Target, an acyl carrier protein from Hyphomicrobiales: MMTADEARGMVLSVLQNLELIDEKQMRELLGTRILDIELAGLGIDSMKVVDLCVGLEERIGREVEVEELIENPSVNSLAAHFAKG

Starting antibody Fv: VH: DVQLQESGPSLVKPSQTLSLTCSVTGDSITNKRWSWIRKFPGNRLEYMGYVNWNGDSYYNPSLKSRISITRDTSKNQYYLDLNSVTTEDTATYYCANTRLSYWGQGTLVTVSA VL: DIVLTQSPATLSVTPGNSVSLSCRASQSIDSFLHWYQQKSHESPRLLIKYASTLVSGIPSRFSGSGSGTDFTLSINSVETEDFGMYFCQQLMTKPRTFGGGTKLEIK

In silico complex, binder last:
């Protein structure tokens, strides 16, 4: 079971790999835990939603449903969701 | 290669519990979310709920106190129990993955005295 | 619950002609809408996901468009195998809900 900090790092890493955040944003967000980004603000189209789910699945070892993203629409809320298991 | 198959009674009396099994082959149920859907006479579809990767479940509020969805990972099966059925529960019941890309063939359950 | 209203309820078409099927949501569902086909004695088949993404293996004559509340499934040059029921389904808000369906029939 991963901690909230580990889950946050994982979410940010997947977002960076998909080029939804750049290296500067990654550095800022890792440096300050209370900073947050709404997923809707990242320009995610329907293909990127699927890619995000796939990237998260690869890291956590289970299927990730799009509703999990809808229900947890920011980096920090999504990280808290995955920390719960 | 993934296949889902519903099994259970085709006829259930009012007030009884409707119990169905979904057997999954070609994939493991362990790390995925699995759903039940039903189709009423007249072609109305209703999403009934799901069981999660960790065994937690979600139920449509319209069925809240009557429905249970559970799983047995050792058998690679998941289950629907619908309590206190009435004739209005007559429908074709489908199991499916939550992405709804794989469906069982459906089983008609008639609720009749 | 989000209500999806499909129109028309029945659509008669001669093979070779093109059709559009409508799905309207009672509130915005962004692009979180799927389209399904169900032929007689078969299970539903997913055609379009997220309003416009064609599922692998589905013929390119099928397409989807729309966002927010108004969505369209289009079939260019309908073939005889396309006759059956078509359903839209939203996944924006729990519970997931389906539209009432459009029956596509010959002539």
């Amino acid at each position: 079971m991963m901690t909230a900090d580990e889950a946050r790092g994982m979410v940010l890493s997947v977002l960076q790999n998909l080029e939804l955040i750049d290296e500067k944003q990654m550095r800022e967000l890792l440096g300050t835990r209370i900073l947050d980004i709404e997923l809707a603000g990242l320009g995610i189209d329907s293909m990127k939603v699927v890619d995000l789910c796939v990237g998260l699945e690869e890291r956590i070892g289970r299927e990730v449903e799009v509703e999990e993203l809808i229900e947890n629409p920011s980096v920090n809320s999504l990280a808290a969701h995955f920390a719960k298991g | 290669d993934v296949q889902l198959q519903e099994s259970g009674p085709s006829l259930v009396k009012p007030s009884q519990t409707l119990s169905l099994t979904c057997s999954v082959t070609g994939d493991s149920i362990t790390n995925k979310r699995w759903s039940w859907i039903r189709k009423f006479p007249g072609n109305r579809l209703e999403y009934m709920g799901y069981v999660n990767w960790n065994g937690d479940s979600y139920y449509n509020p319209s069925l809240k106190s009557r429905i249970s969805i559970t799983r047995d990972t050792s058998k690679n099966q998941y289950y629907l129990d619908l309590n206190s059925v009435t004739t209005e529960d007559t429908a074709t019941y489908y199991c499916a993955n939550t992405r709804l890309s794989y469906w069982g063939q459906g089983t008609l359950v008639t609720v009749s005295a | 619950d989000i209500v999806l209203t499909q129109s028309p309820a029945t659509l008669s078409v001669t093979p070779g002609n093109s059709v559009s099927l409508s799905c309207r949501a009672s509130q915005s569902i962004d692009s979180f809408l799927h389209w399904y086909q169900q032929k007689s004695h078969e299970s539903p088949r997913l055609l379009i996901k997220y309003a416009s993404t064609l599922v692998s293996g589905i013929p390119s004559r099928f397409s989807g468009s729309g966002s927010g509340t108004d969505f369209t499934l289009s079939i260019n040059s309908v073939e005889t195998e396309d006759f059956g029921m078509y359903f839209c389904q939203q996944l924006m808000t729990k519970p997931r809900t389906f539209g009432g369906g459009t029956k596509l029939e010959i002539k």

The site combines an acidic stretch of the target (Glu57, Glu63, Glu65, Glu67) with a hydrophobic patch (Val50, Val66, Ile70). VH mostly faces the former and VL the latter. Numbering runs sequentially along each chain, and residues without a VH or VL label belong to the target.

All structures and effects here come from computer prediction, not measurement. Each trial is compared with the reference, the best design so far.

## Trial 1: VL 96

How is binding affected by VL p.Arg96Ala?

Result: Negatively, the prediction says. VL Arg96 forms a salt bridge with Glu67, which alanine cannot replace. VH Arg33 picks up that glutamate, apparently without making up the loss, and VL Leu91 loses contact with it. The starting design remains the reference.

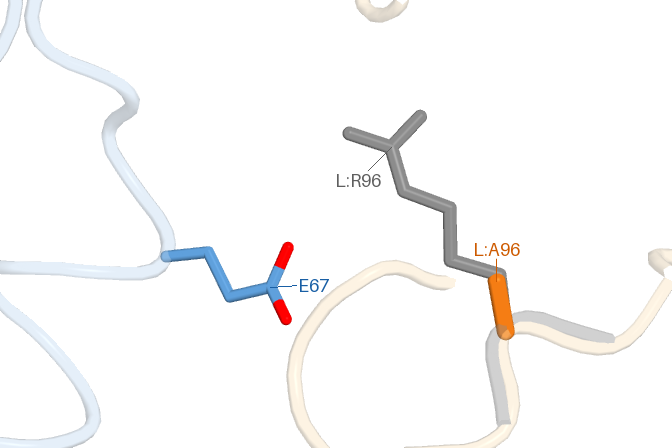
VL p.Arg96Ala near Glu67, with the old side chain gray, the new one orange and target residues blue. Dashes in these pictures mark polar contacts in a single prediction; only those that persist from model to model count as bonds in the text.

## Trial 2: VL 32

How does VL p.Phe32Tyr change binding to the target?

Result: It boosts predicted binding. Both rings rest against Val66 and Ile70, so the contacts do not explain the gain. Tyrosine may suit the edge of a hydrophobic patch by keeping the ring while offering a hydroxyl to water. The mutation joins the reference.

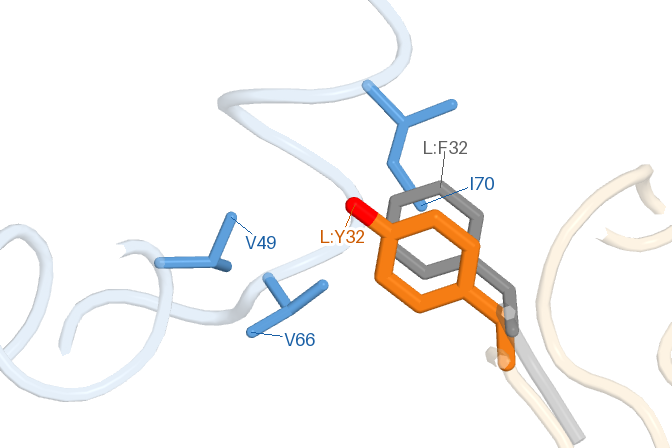
VL p.Phe32Tyr with Val49, Val66 and Ile70.

## Trial 3: VH 99

Is VH p.Arg99His a good or bad idea for binding?

Result: A bad idea here; predicted binding drops. VH Arg99 forms salt bridges with Glu57, Glu63 and Glu65 and hydrogen-bonds to the Val64 backbone. The shorter, mostly neutral histidine only grazes Glu63 and Glu65, probably leaving this acidic cluster short of positive charge. Arginine stays.

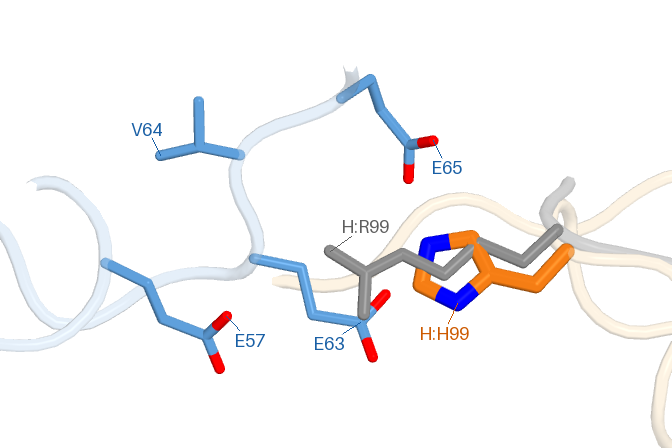
VH p.Arg99His with Glu57, Glu63, Val64 and Glu65.

## Trial 4: VH 100

What does VH p.Leu100Arg do to binding?

Result: It improves it, by prediction. The leucine has no steady target contact, whereas arginine forms salt bridges with Glu57 and Glu63. Its neighbours adjust: VH Lys32 and VH Arg99 give up their bridges to Glu63, while VH Arg33 gains Glu67 and a backbone hydrogen bond to Glu63. A well-placed charge likely drives the gain, and this becomes the reference.

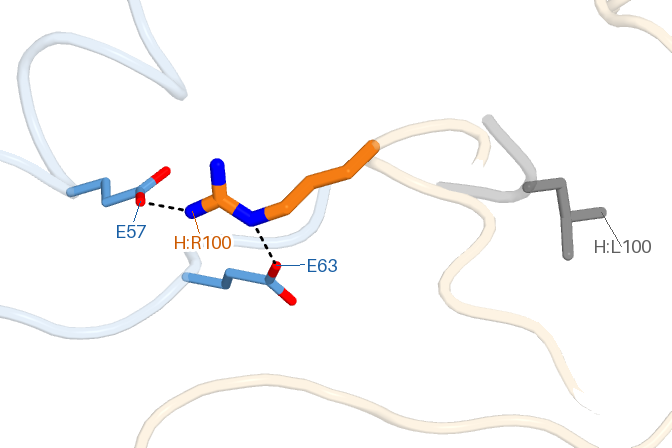
VH p.Leu100Arg with Glu57 and Glu63, the old binder overlaid on the new pose.

## Trial 5: VH 99

With VH Arg100 present, how does VH p.Arg99His change binding?

Result: It leaves predicted binding about as is. Histidine gives up the Glu57 salt bridge and hydrogen bonds to the Cys53 and Val64 backbones, but still lies against Glu63 and Glu65. VH Arg100 now plausibly supplies the charge that was missing in trial 3. The reference is unchanged.

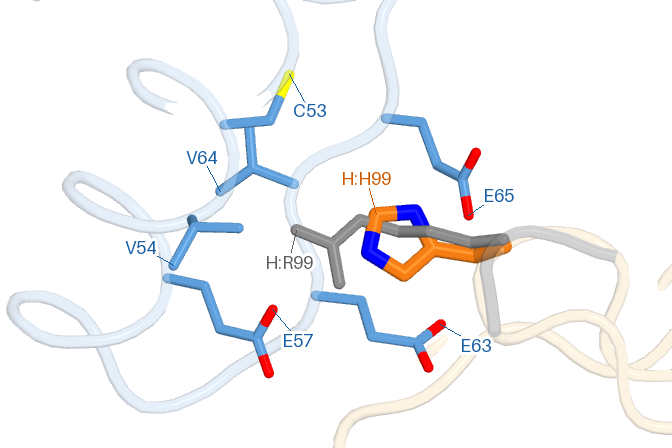
VH p.Arg99His with Cys53, Glu57, Glu63, Val64 and Glu65.

## Trial 6: VL 32

Is VL p.Tyr32Leu good or bad for binding?

Result: Bad; modelled binding falls. Tyrosine spans Val66 and Ile70, but leucine reaches only Ile70, and a new salt bridge from VL Lys94 to Glu67 does not rescue it. Being hydrophobic seems insufficient without the ring's breadth. Tyrosine stays.

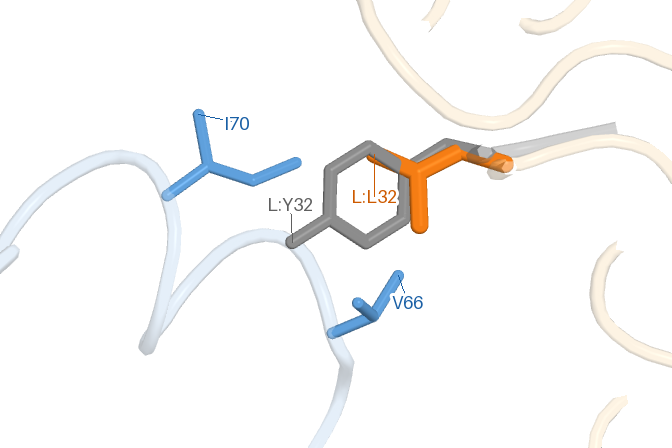
VL p.Tyr32Leu with Val66 and Ile70.

## Trial 7: VL 32

How is binding affected by VL p.Tyr32His?

Result: Very negatively, in the model. Histidine also keeps Ile70 and loses Val66. In addition, VL Tyr50 comes off Val49, VL Thr53 off Met47 and VL Leu91 off Val66. A smaller, more polar ring appears to loosen the whole hydrophobic patch, and the mutation is dropped.

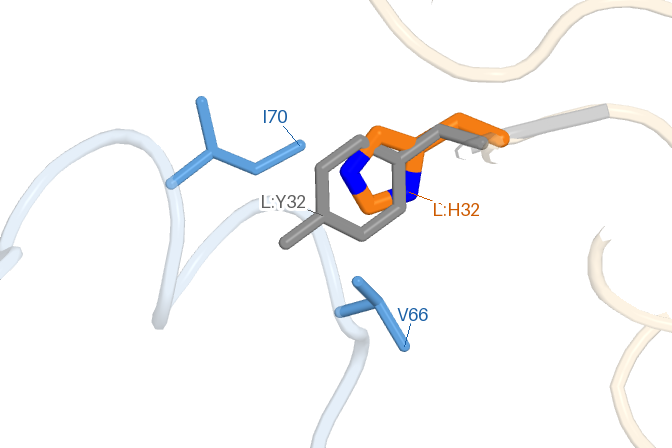
VL p.Tyr32His with Val66 and Ile70.

## Trial 8: VH 32 and VL 91

How does VH p.Lys32Glu / VL p.Leu91Phe change binding?

Result: It severely erodes predicted binding, and the model cannot place the antibody reliably. In the reference, VH Lys32 lies against Glu63 and VL Leu91 against Val66. Glutamate could repel the former and phenylalanine could crowd the latter, but their effects cannot be separated. Neither is kept.

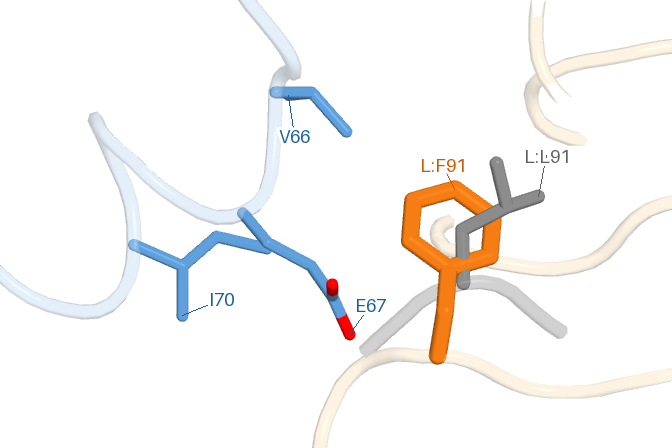
VL p.Leu91Phe with Val66, Glu67 and Ile70.

## Trial 9: VH 53 and 99

Is VH p.Trp53Arg / p.Arg99Gln a good or bad idea?

Result: A bad idea; predicted binding drops sharply, with no dependable pose. The pair removes a ring that touches Arg62, Glu65 and Glu68, along with a salt bridge to Glu57. Arginine might be repelled by Arg62, though neither mutation is tested alone. Both are discarded.

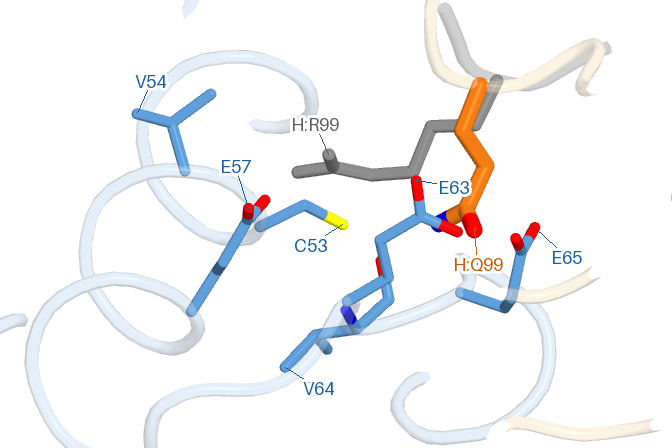
VH p.Arg99Gln with Glu57, Glu63, Val64 and Glu65, the variant overlaid on the earlier design's pose.

## Trial 10: VH 53 and 99

How is binding affected by VH p.Trp53Phe / p.Arg99His?

Result: Positively, the prediction says. Phenylalanine keeps Arg62 and trades Glu65 and Glu68 for Gly85. Histidine lies against Glu63 and Glu65, and VL Lys94 gains a salt bridge to Glu67. Since histidine alone changes little in trial 5, the smaller ring probably provides the gain, at least in this pairing. Both mutations enter the reference.

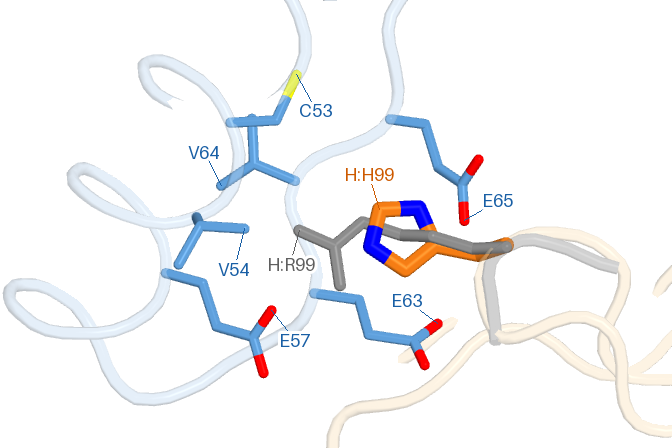
VH p.Arg99His with Glu57, Glu63, Val64 and Glu65.

## Trial 11: VH 99

What does VH p.His99Tyr do to binding?

Result: It leaves computed binding essentially level. Tyrosine keeps Glu63 and Glu65 and adds a hydrogen bond to Glu57. VH Arg33 gains a salt bridge to Glu65, but VH Arg100 no longer rests against Glu63, so gains and losses may cancel. Histidine stays.

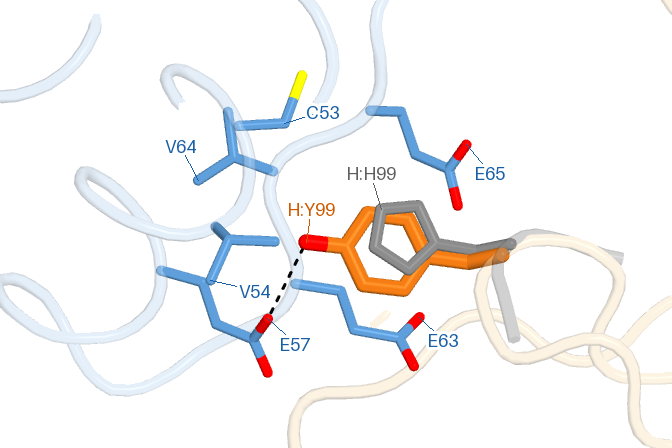
VH p.His99Tyr with Glu57, Glu63, Val64 and Glu65.

## Trial 12: VL 50

Is VL p.Tyr50Phe good or bad for binding?

Result: Neither, really; predicted binding holds steady. Both rings cover Ser46, Val49, Val50 and Val66, although VL Thr53 stops leaning on Met47. The ring seems to matter more than its hydroxyl. The reference keeps tyrosine.

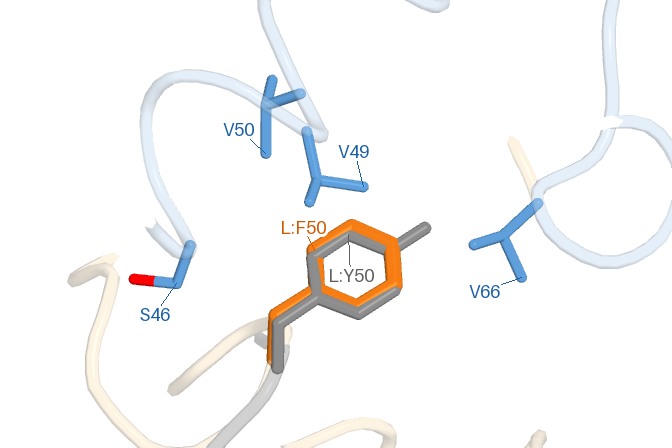
VL p.Tyr50Phe with Ser46, Val49, Val50 and Val66.

## Trial 13: VH 50 and 97

How is binding affected by VH p.Tyr50Leu / p.Asn97Glu?

Result: It is predicted to suffer greatly, and no trustworthy complex emerges. VH Tyr50 only brushes Glu67, while VH Asn97 hydrogen-bonds to Glu63. Swapping that donor for a negative charge could cause repulsion, but losing the tyrosine might also disturb the antibody's own structure. Neither is retained.

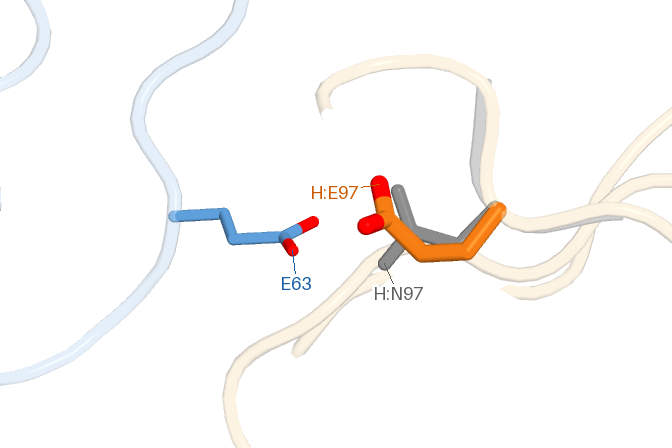
VH p.Asn97Glu with Glu63, the variant overlaid on the earlier design's pose.

## Trial 14: VL 50

How does VL p.Tyr50Arg change binding?

Result: It erodes modelled binding heavily. Where the ring covers Ser46 and the valines, arginine makes only glancing contact with Val50 and Val66. VL Ser52 and VL Thr53 also lose their hydrogen bonds to Ser46. Positive charge evidently fits poorly on this nonpolar part of an acidic target, and tyrosine stays.

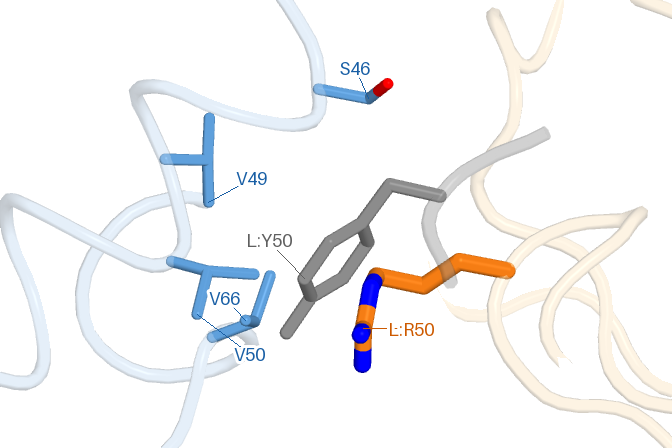
VL p.Tyr50Arg with Ser46, Val49, Val50 and Val66.

## Trial 15: VH 53

Is VH p.Phe53Asp a good or bad idea?

Result: A bad idea; predicted binding plunges, and the pose becomes uncertain. Aspartate might pair with Arg62, but it removes the ring that rests on Arg62 and Gly85 and brings negative charge near several glutamates. Together with trials 9 and 10, this suggests an aromatic position. Phenylalanine stays.

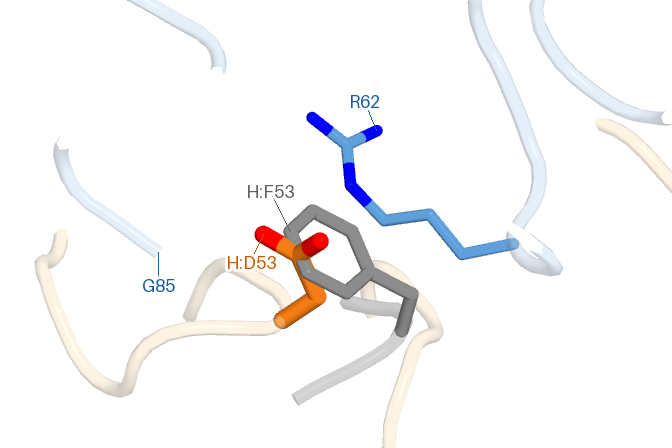
VH p.Phe53Asp with Arg62 and Gly85.

## Trial 16: VL 32 and 53

How is binding affected by VL p.Tyr32Val / p.Thr53Met?

Result: Very negatively, by prediction. Valine still touches Val66 and Ile70, though with a smaller side chain. Methionine reaches Val50 but loses threonine's hydrogen bonds to Ser46 and the Met47 backbone, and VL Ser52 lets go of Ser46 too. Either mutation could be responsible, and both are dropped.

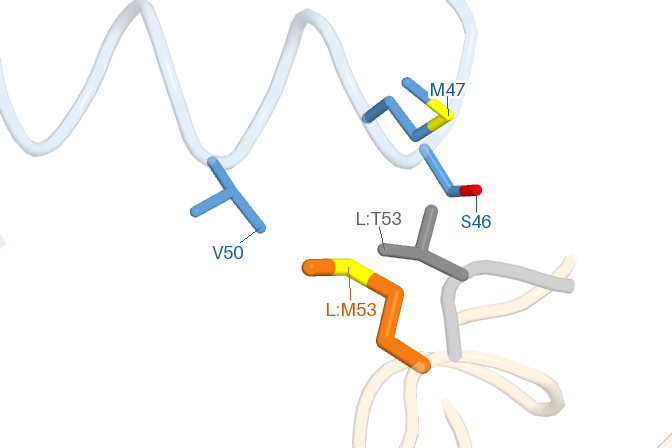
VL p.Thr53Met with Ser46, Met47 and Val50.

## Trial 17: VL 91

What does VL p.Leu91Gly do to binding?

Result: It greatly weakens predicted binding. Glycine has no side chain to meet Val66. VL Tyr50 also loses Val49, and VL Thr53 loses its hold on Met47. The leucine probably both fills space and steadies the surrounding loops, and it is retained.

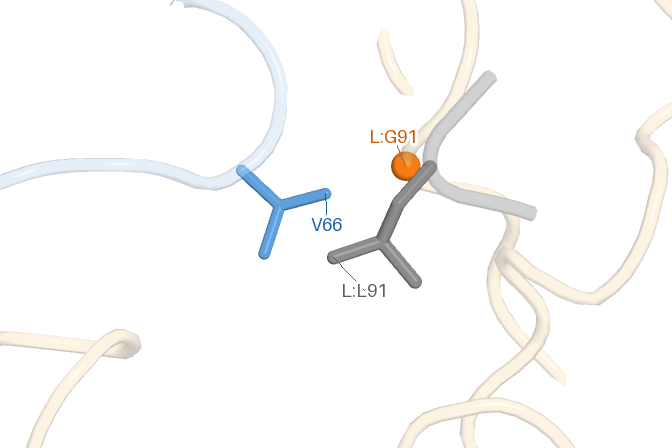
VL p.Leu91Gly with Val66.

## Trial 18: VH 100 and VL 92

Is VH p.Arg100Tyr / VL p.Met92Ile good or bad for binding?

Result: Bad; computed binding falls steeply. Tyrosine hydrogen-bonds to Glu57 and touches Glu63, but both salt bridges are gone. Isoleucine scarcely reaches Ile70, where methionine sits closely, and VL Leu91 loses Val66. Charge and hydrophobic contact are lost together, so the blame cannot be divided. Neither mutation is kept.

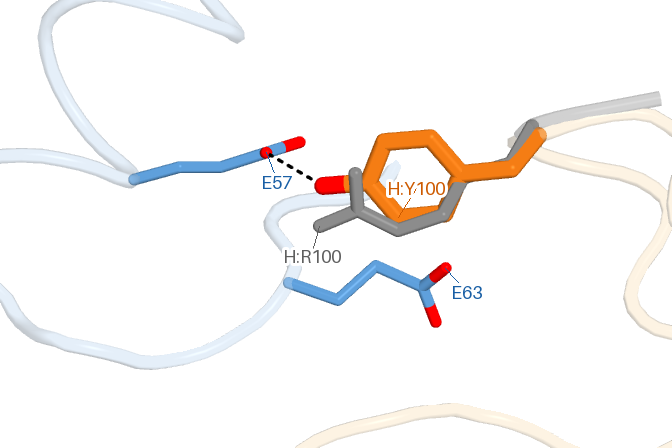
VH p.Arg100Tyr with Glu57 and Glu63.

## The best design

The best design comes from trial 10 and is predicted to bind far better than the start, with a confidently modelled interface. It carries VH p.Trp53Phe / p.Arg99His / p.Leu100Arg and VL p.Phe32Tyr.

Final sequence: VH: DVQLQESGPSLVKPSQTLSLTCSVTGDSITNKRWSWIRKFPGNRLEYMGYVNFNGDSYYNPSLKSRISITRDTSKNQYYLDLNSVTTEDTATYYCANTHRSYWGQGTLVTVSA VL: DIVLTQSPATLSVTPGNSVSLSCRASQSIDSYLHWYQQKSHESPRLLIKYASTLVSGIPSRFSGSGSGTDFTLSINSVETEDFGMYFCQQLMTKPRTFGGGTKLEIK

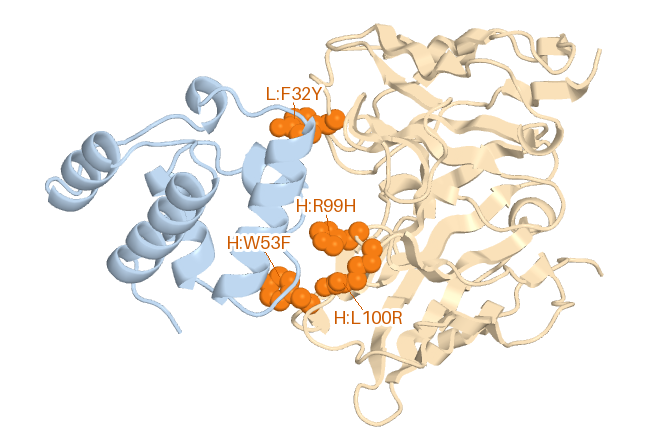
The final complex, with the target pale blue, the binder pale orange and side chains that differ from the start as orange spheres.

## What the target wants

At the glutamates, the predictions favor well-placed positive charge: VH Arg100 for Glu57 and Glu63, and VL Arg96 for Glu65 and Glu67. With VH Arg100 present, VH 99 accepts arginine, histidine or tyrosine. Beside Arg62 they favor a ring at VH 53, with phenylalanine apparently ahead of tryptophan.

On the hydrophobic patch, they favor tyrosine at VL 32, tyrosine or phenylalanine at VL 50, and leucine at VL 91. The best design also keeps hydrogen bonds from VH Asn97 to Glu63 and VL Thr53 to Ser46, and contact between VL Met92 and Ile70, though these positions are changed only in pairs.

The predictions argue against shrinking the side chains that cover Val66, placing charge at VL 50, and removing salt bridges that no neighbour can adequately replace. Every variant that adds an acidic residue near the target's acidic stretch also fares much worse.